# Fitting a helical minibinder to an SMI1/KNR4 family protein

The surface this binder covers is mostly loops, with a few strand residues, and mixes acidic, aromatic and small polar side chains. It belongs to an SMI1/KNR4 family protein from Gammaproteobacteria, against which the 71-residue binder lays two helices.

Target sequence: MKNIIQLWEDGLLPIKDAIYFSNGKSFLCKIVPYPTPCIEKNGDFDFSAFYEENKDEVTDIDKFREVKLANNCYCCIGEGSYGSEGFIAYLDGNKKLVWVLYSEESNPFINVSEYMADIIIVESSSNIRLRININNPVDLELAL

Starting binder: GKTPEEKMILLLMLPDTLASVVKVMLLKIKREIKENKSGKTDEEIVKEVYEKSAQKAKNAVEKYKKKIEAD

The two are predicted to dock like this:
């Protein structure tokens, strides 16, 4: 049975809109681009149960950019195999996964910048912009 | 099953995704030519990135087709 860390190290992510934490917890979070961009947050879910029933529901990650943050940790962004997907990963100082956001429909994430301490702005190829506190990504919001 | 409105939204999302695939392809080509860590020629870089991007476009069309046809 693979956990999210093993999937990430194998270059894979589950095709289920969520934020996955390295401790095994996951939070349902769907970026909906159309008709008007919004973020749907639907609480915790059991990744292990999902994966056991949906082992074929994985995408190959394709990393676009990795940046070193002021706290000497890293943010890695990119896409999946299906053209519409995006991911945002926060990695520790040894580049080990801390959390990863997967979105089936955001389109690829192509830009990331540090807005202020612990706050990043991430932008998709279709100009969806997210403001994320790297220490509490569940509170992410759309940015103008 | 999906409502007609939901199906229409999926049909409108596909062109946006295809446009994104092209945009990302061009960004990757520009970056790889500029950085050229592999030692490949510009022509080899363009070919390899184009082939991957074309596959992603095919995958996107199939994904949205399946979503529209489901239930």
């Amino acid at each position: 049975m693979k956990n999210i860390i093993q999937l990430w190290e194998d270059g894979l992510l589950p095709i289920k809109d969520a934020i996955y934490f390295s401790n095994g917890k996951s939070f349902l979070c769907k970026i909906v681009p159309y008709p008007t961009p919004c973020i749907e947050k639907n609480g915790d879910f059991d990744f292990s149960a999902f994966y056991e029933e949906n082992k074929d529901e994985v995408t190959d990650i394709d990393k676009f950019r990795e940046v070193k943050l002021a706290n000497n940790c890293y943010c890695c962004i990119g896409e999946g195999s299906y053209g519409s997907e995006g991911f945002i990963a926060y990695l520790d100082g040894n580049k080990k996964l801390v959390w990863v956001l997967y979105s089936e429909e955001s389109n690829p994430f192509i830009n990331v910048s540090e807005y202020m301490a612990d706050i990043i702005i991430v932008e998709s190829s279709s100009n969806i912009r997210l403001r994320i506190n790297i220490n509490n990504p569940v509170d992410l919001e759309l940015a103008l | 099953g999906k409502t007609p409105e939901e199906k229409m939204i999926l049909l409108l999302m596909l062109p946006d995704t295809l446009a994104s695939v092209v945009k990302v392809m061009l960004l990757k080509i520009k970056r790889e030519i500029k950085e050229n860590k592999s030692g490949k020629t510009d022509e080899e870089i363009v070919k390899e990135v184009y082939e991957k991007s074309a596959q992603k476009a095919k995958n996107a069309v199939e994904k949205y087709k399946k979503k529209i046809e489901a239930d």

All structures and changes in binding here come from computer prediction, with nothing measured in the lab. Each candidate makes substitutions in the template, the best binder so far, which is initially the starting design. Substituted residues are always the binder's, and the partners they contact are the target's.

## Along the loops and the acidic patch

What is L12I+S20T+K67R likely to do to binding? In the template, Leu12 grazes target Tyr34, Ser20 rests on Asn107 and hydrogen-bonds to Ser125, and Lys67 pairs with Glu104 and Glu105.

Result: It is predicted to diminish binding. Thr20 touches Asn107 and Pro108 but loses the hydrogen bond, Arg67 keeps only Glu105, and Ile12 still grazes Tyr34. The missing polar contacts may explain the decline.

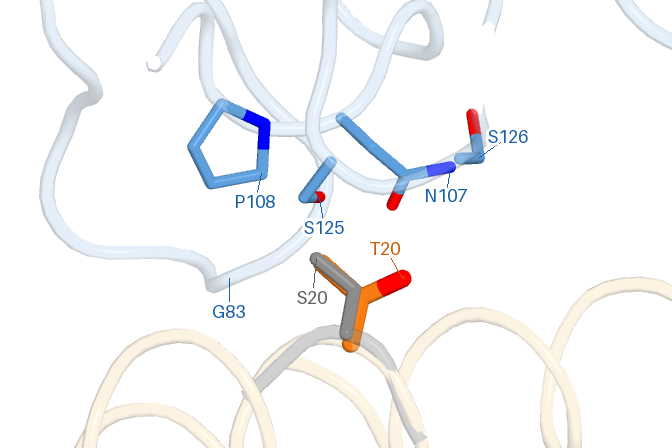
S20T near target Asn107, Pro108 and Ser125, with the old side chain gray, the new one orange and target residues blue. Each close-up shows one of several predicted models, with close polar atoms joined by dashes; the text goes by what most predictions agree on, which may be fewer bonds.

Should K56F+Y64F+K67R keep, gain or lose binding? Binder Lys56 forms salt bridges with the acidic patch of Asp62 and Glu79, Tyr64 rests on Ser84, and Lys67 pairs with Glu104 and Glu105.

Result: It is expected to lose binding. Phe56 lies against Glu79 and Ser81, Phe64 hardly reaches Ser84, and Arg67 again holds only Glu105. Losing salt bridges is a plausible cause.

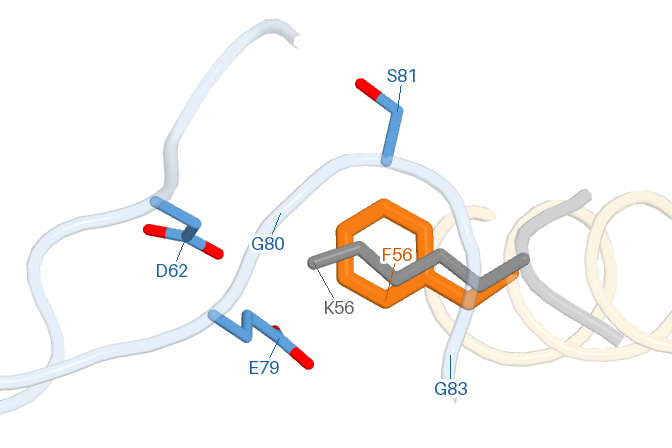
K56F beside target Asp62, Glu79 and Ser81.

Does V21E+N59S+Y64T favour or disfavour binding? Binder Val21 covers Gly83, Asn59 touches Tyr82 and bonds to the Ser81 backbone, and Tyr64 meets Ser84.

Result: It disfavours binding in the prediction. Ser59 shifts its backbone bond to Gly83, and Thr64 makes no lasting contact. Glu21 sits near target Glu79, where like charges probably repel.

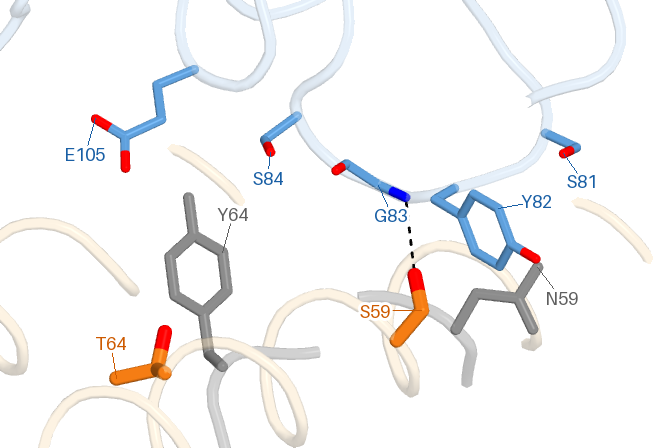
N59S+Y64T with target Ser81, Tyr82, Gly83 and Ser84.

How is K28R+R31Q+K56I likely to affect binding? Binder Lys28 and Lys56 both pair with the acidic patch, while Arg31 contacts Phe64 close to the target's positive Arg65.

Result: It is predicted to enhance binding and becomes the template. Arg28 keeps the salt bridges and adds hydrogen bonds to the backbone of target Asp62 and Lys63. Gln31 retains a bond to the Phe64 backbone, and Ile56 trades its salt bridges for contact with Ser81. Arginine's extra donors at 28 and less repulsion at 31 may both help.

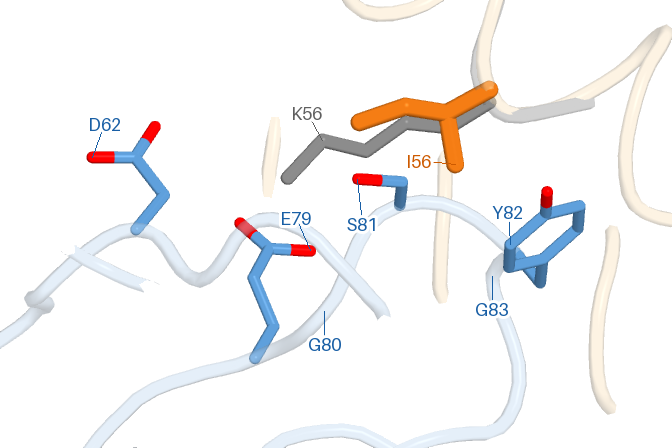
K56I near target Asp62, Glu79 and Ser81.

## Around Pro108, Phe64 and Gly83

Would V24K keep, gain or lose binding? Binder Val24 sits against target Pro108, midway along the first helix's contact face.

Result: A large loss is predicted. The binder cannot be placed reliably, so its new contacts are unknown. A long, charged side chain probably fits poorly in the space valine fills.

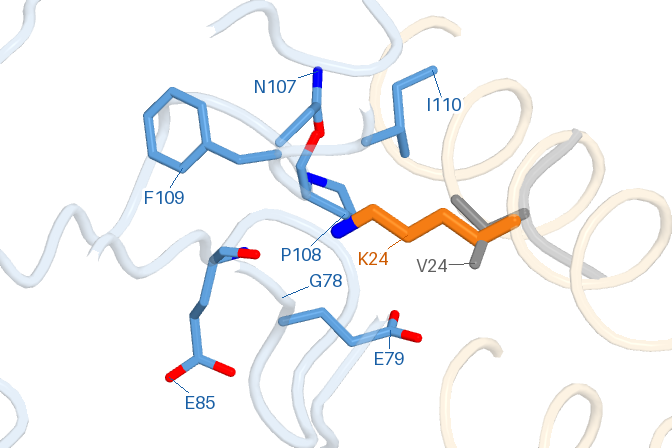
V24K laid onto the template's pose, among target Glu79, Pro108 and Ile110.

Is L27V+I56S+Y64N favourable or unfavourable for binding? Binder Leu27 touches Phe64 and Ile110, Ile56 touches Ser81, and Tyr64 meets Ser84 and bonds to Glu105.

Result: It is modelled as strongly unfavourable. Val27 reaches only Phe64, Ser56 skims the loop, and Asn64 has no stable partner. Binder Arg28 also loses its backbone bonds. Shortening all these side chains likely loosens the fit.

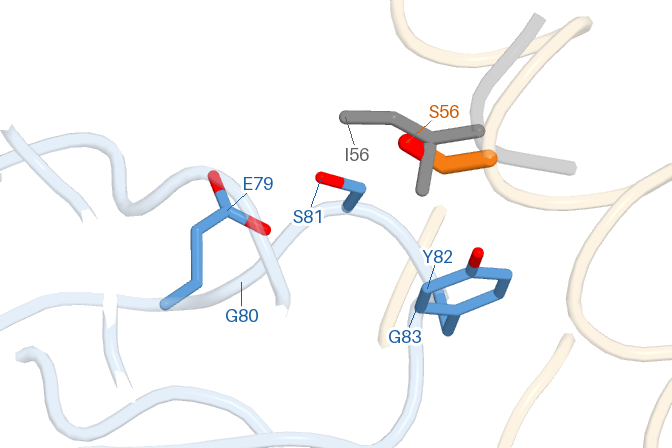
I56S beside target Ser81, Tyr82 and Gly83.

What is I56K likely to do to binding? Binder Ile56, on the second helix, rests on target Ser81.

Result: Predicted binding improves, and the template is now the starting design with K28R+R31Q. The restored Lys56 pairs with Asp62 and Glu79 and bonds to the Gly80 backbone. Positive charge appears to suit this site, and the earlier gain seems to come despite K56I.

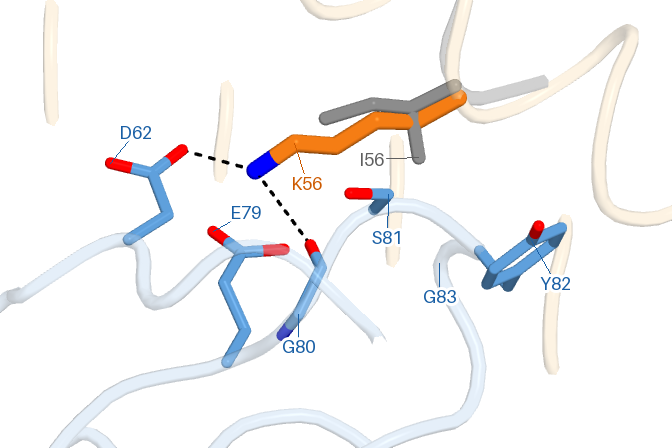
I56K with target Asp62, Glu79 and Gly80.

Is V21I expected to keep, gain or lose binding? Binder Val21 lies over target Gly83.

Result: It is expected to keep about the same binding, and the template stays. Ile21 covers the same glycine, so its extra carbon apparently adds little.

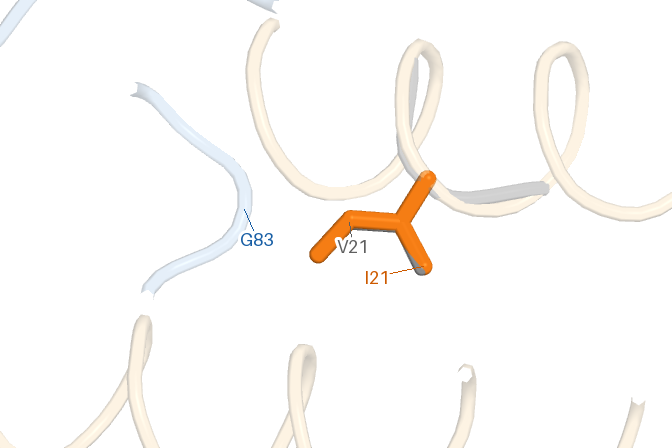
V21I next to target Gly83.

Does L27R help or hinder binding? Binder Leu27 nestles against target Phe64 and Ile110.

Result: It is predicted to hinder binding. Arg27 keeps Phe64 but loses Ile110, and binder Val21 leaves Gly83. This nonpolar patch likely suits leucine better than a charged group.

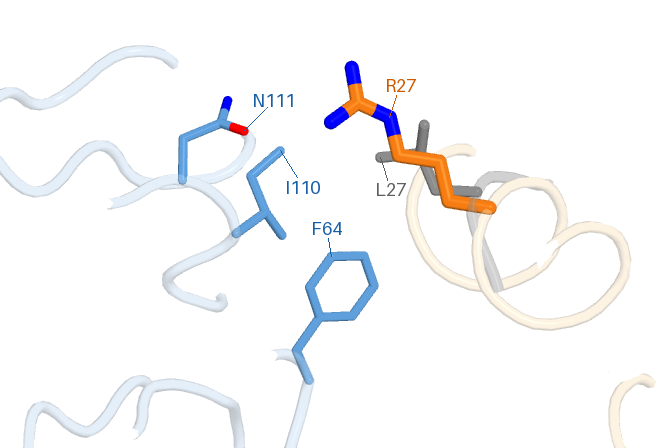
L27R near target Phe64 and Ile110.

What effect is P15A+V21I+Q31M likely to have? Binder Pro15 has no regular target contact, Val21 covers Gly83, and Gln31 bonds to the Phe64 backbone.

Result: Modelled binding strengthens, and this candidate becomes the template. Met31 packs against Phe64, Ile21 stays on Gly83, and Ala15 still lacks a partner. Binder Ile9 now reaches Pro35, and Asp16 bonds to Asn107. Nonpolar contact at 31 and a more regular helix without proline could each contribute, though neither is tested alone.

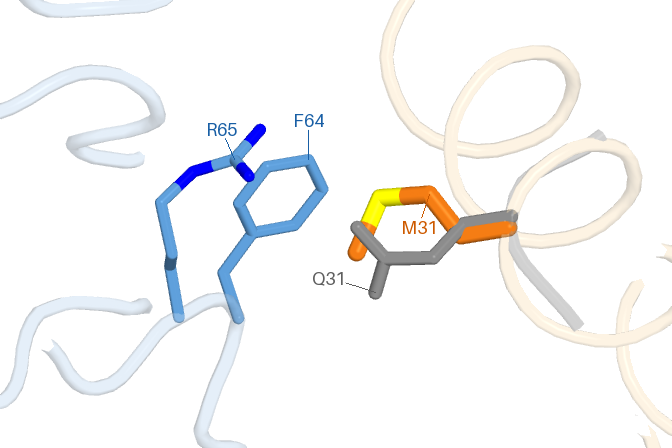
Q31M beside target Phe64 and Arg65.

## From the Tyr34 loop across the site

Will M13W+L27M+K63L keep, gain or lose binding? Binder Met13 touches Pro33, Tyr34 and Glu105, and Leu27 touches Phe64. Binder Lys63 bonds to Ser84 and pairs with Glu104.

Result: It is expected to lose a great deal. Trp13 exchanges Pro33 for Ser84, Met27 moves to Ile110, and Leu63 touches only Tyr82. Added bulk at 13 and lost polar contacts at 63 may share the blame.

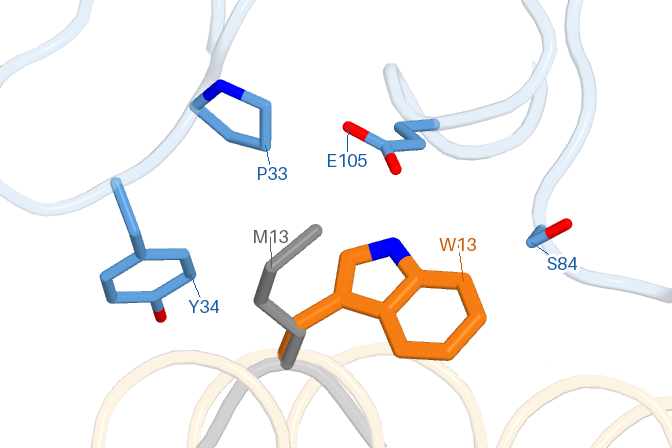
M13W among target Pro33, Tyr34, Ser84 and Glu105.

Does M13T+S20Q+R28N favour or disfavour binding? Binder Met13 lies against the Tyr34 loop, Ser20 bonds to Ser125, and Arg28 grips the acidic patch.

Result: It strongly disfavours predicted binding. Gln20 keeps the Ser125 bond and reaches Ser126, but Thr13 falls out of steady contact and Asn28 retains only Phe64. The losses at 13 and 28 seem the likelier causes.

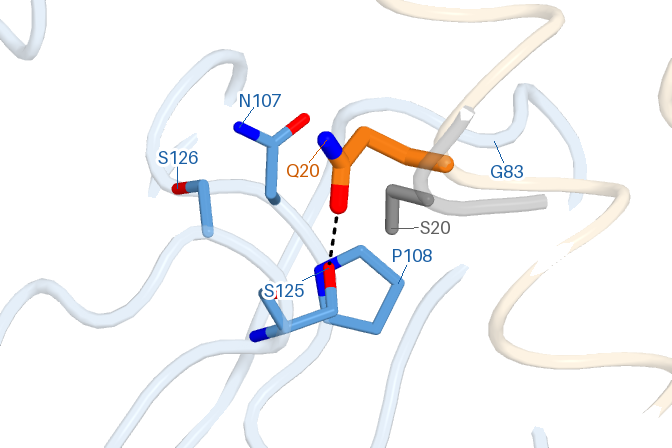
S20Q with target Asn107, Ser125 and Ser126.

What is K56N likely to do to binding? Binder Lys56 bridges to Asp62 and Glu79 and touches Gly83.

Result: It is computed to diminish binding. Asn56 only brushes the loop from Glu79 to Gly83, probably lacking both the reach and the charge that the acidic patch rewards.

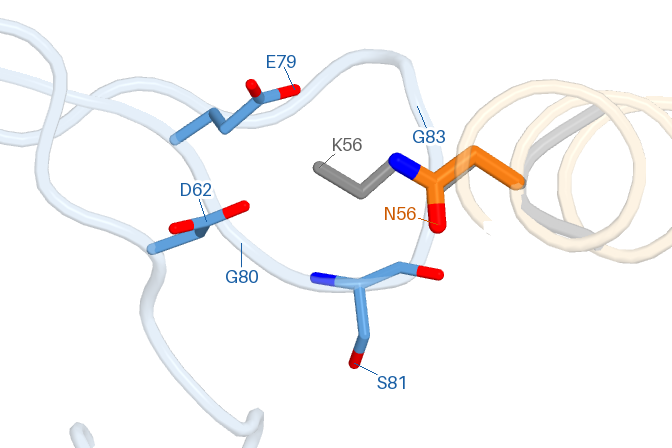
K56N near target Asp62, Glu79 and Gly83.

Should M13L+K23E+N59D keep, gain or lose binding? Binder Met13 contacts Pro33, Tyr34 and Glu105, while Lys23 and Asn59 bond to the backbones of Ser125 and Ser81, respectively.

Result: A loss is predicted. Leu13 keeps the same partners, but Glu23 and Asp59 both lose their backbone bonds. The likely reason is that carboxylates cannot donate hydrogen bonds as lysine and asparagine can.

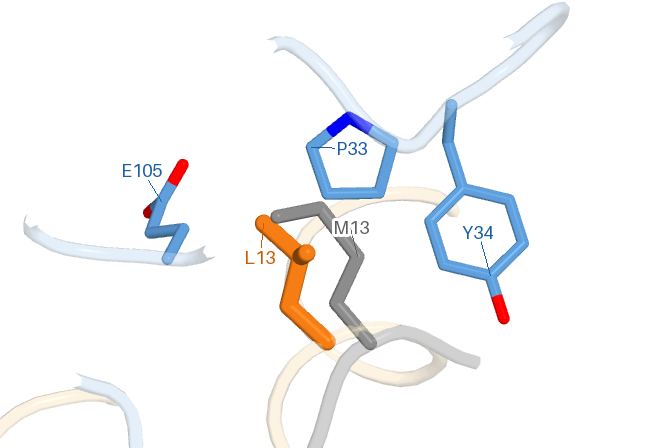
M13L beside target Pro33, Tyr34 and Glu105.

Does D16L+R28A+K56Y work for or against binding? Binder Asp16 bonds to Tyr34 and Asn107, and Arg28 and Lys56 both pair with the acidic patch.

Result: It works against binding in the model. Leu16 and Ala28 scarcely meet the target, while Tyr56 bonds to Asp62 and lies on Glu79 and Ser81. These neutral contacts probably cannot replace the salt bridges.

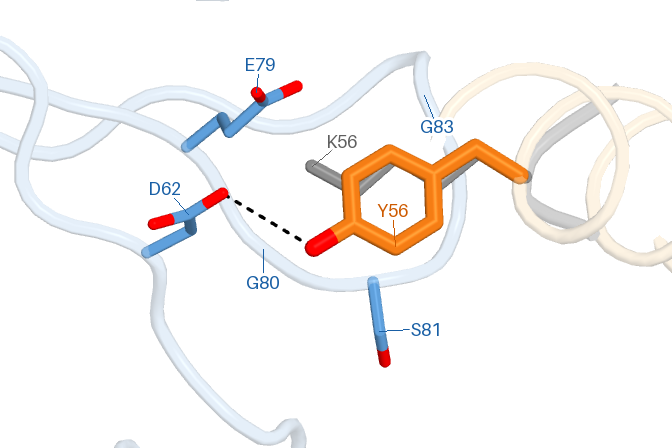
K56Y with target Asp62, Glu79 and Ser81.

How is K63H likely to change binding? Binder Lys63 bonds to Ser84 and the Glu104 backbone, and forms a salt bridge with Glu104.

Result: Little change is predicted, and the template stays. His63 rests on Glu104 and hydrogen-bonds to Glu105, which may make up for the lost lysine contacts.

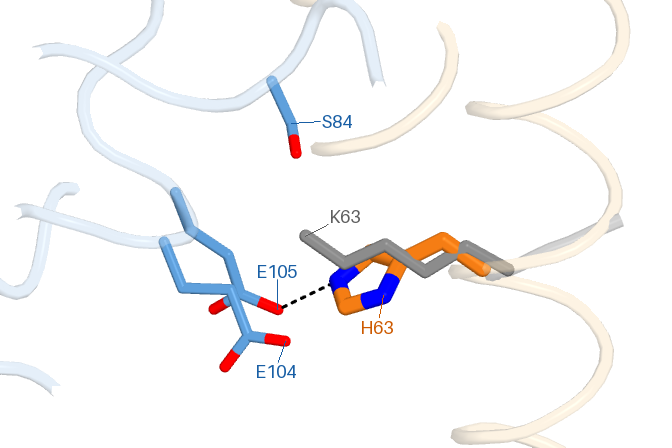
K63H among target Ser84, Glu104 and Glu105.

## Where Asp62 and Glu79 meet Phe64

Is R28E expected to keep, gain or lose binding? Binder Arg28 pairs with Asp62 and Glu79, bonds to the nearby backbone and lies against Phe64.

Result: It is expected to lose binding. Glu28 gives up those contacts and puts a negative charge near both acids, so repulsion likely adds to the cost.

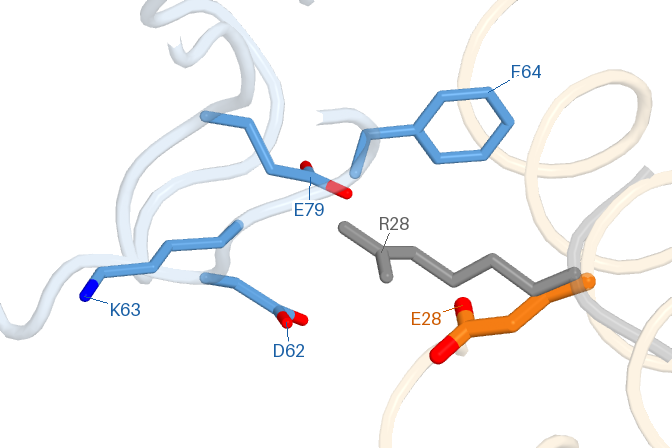
R28E near target Asp62, Phe64 and Glu79.

Is S20N+L27F+R28N favourable or unfavourable? Binder Ser20 contacts Asn107 and Ser125, Leu27 rests on Phe64, and Arg28 engages the acidic patch.

Result: The prediction is strongly unfavourable. Asn20 preserves serine's contacts, but Phe27 merely grazes Arg65 and Asn28 hardly reaches Phe64. Losing nonpolar packing and salt bridges together probably undermines this end of the interface.

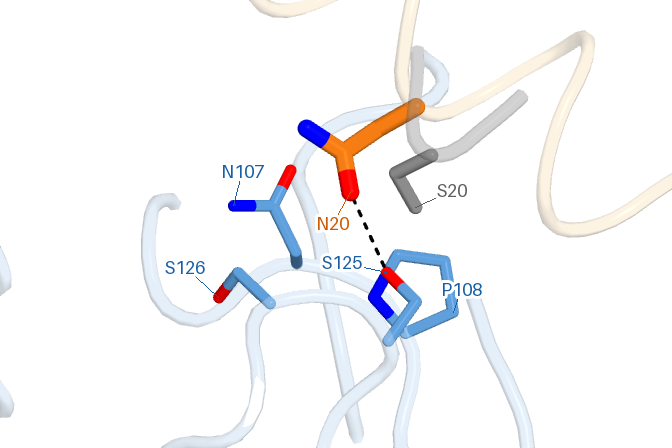
S20N beside target Asn107, Pro108 and Ser125.

What is R28M+N36S+I68L likely to do to binding? Binder Arg28 holds the acidic patch and Phe64, whereas Asn36, in a loop, and Ile68, on the second helix, have no consistent target contact.

Result: It is predicted to diminish binding greatly. Met28 keeps only Phe64, binder Leu27 and Met31 slip off that ring, and Ser36 and Leu68 gain no partners. Losing arginine is the likeliest cause, although effects of the other substitutions on the fold cannot be excluded.

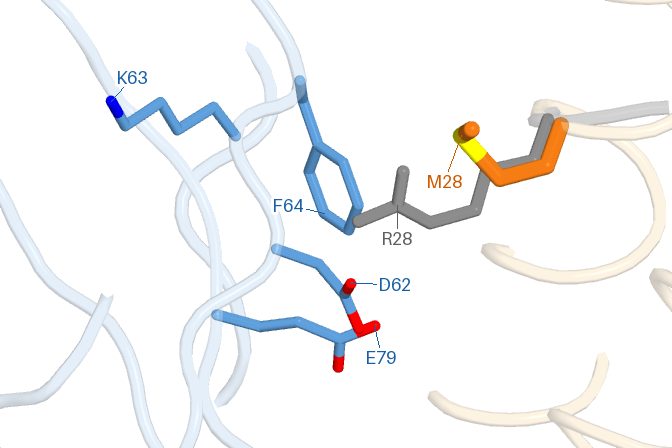
R28M with target Asp62, Lys63, Phe64 and Glu79.

## The whole interface

The best design carries P15A+V21I+K28R+R31M relative to the start. It is predicted to bind far better, with a confidently modelled interface.

Final binder: GKTPEEKMILLLMLADTLASIVKVMLLRIKMEIKENKSGKTDEEIVKEVYEKSAQKAKNAVEKYKKKIEAD

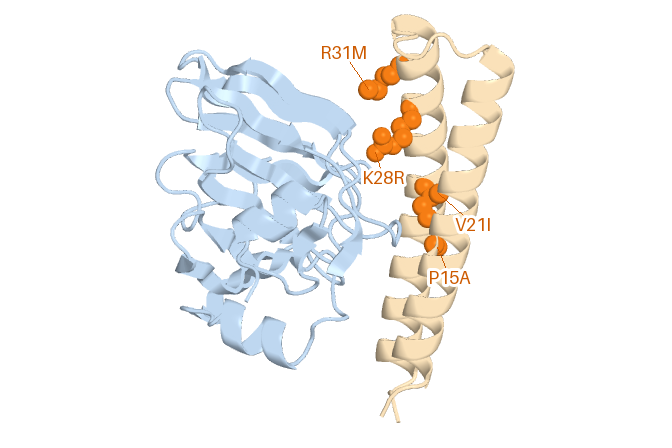
The final complex, with the target pale blue, the binder pale orange and side chains that differ from the start as orange spheres.

The predictions favour positive charge facing target Asp62 and Glu79: arginine at binder position 28, where it also bonds to the backbone, and lysine at 56, joined by binder Lys52. They also favour moderately sized nonpolar side chains along the first helix, with Met13 on the Tyr34 loop, valine or isoleucine at 21 over Gly83, Val24 on Pro108, and Leu27 and Met31 on Phe64.

Around these, binder Asp16, Thr17, Ser20, Lys23 and Asn59 supply hydrogen bonds, position 63 accepts lysine or histidine, and Lys67 pairs with Glu105. Most of these polar roles rest on modelled contacts or combined substitutions, so they are less certain. The clearest things to avoid, each predicted to weaken binding on its own, are an acid at 28, a short neutral side chain at 56, and a long positive side chain at the nonpolar positions 24 and 27.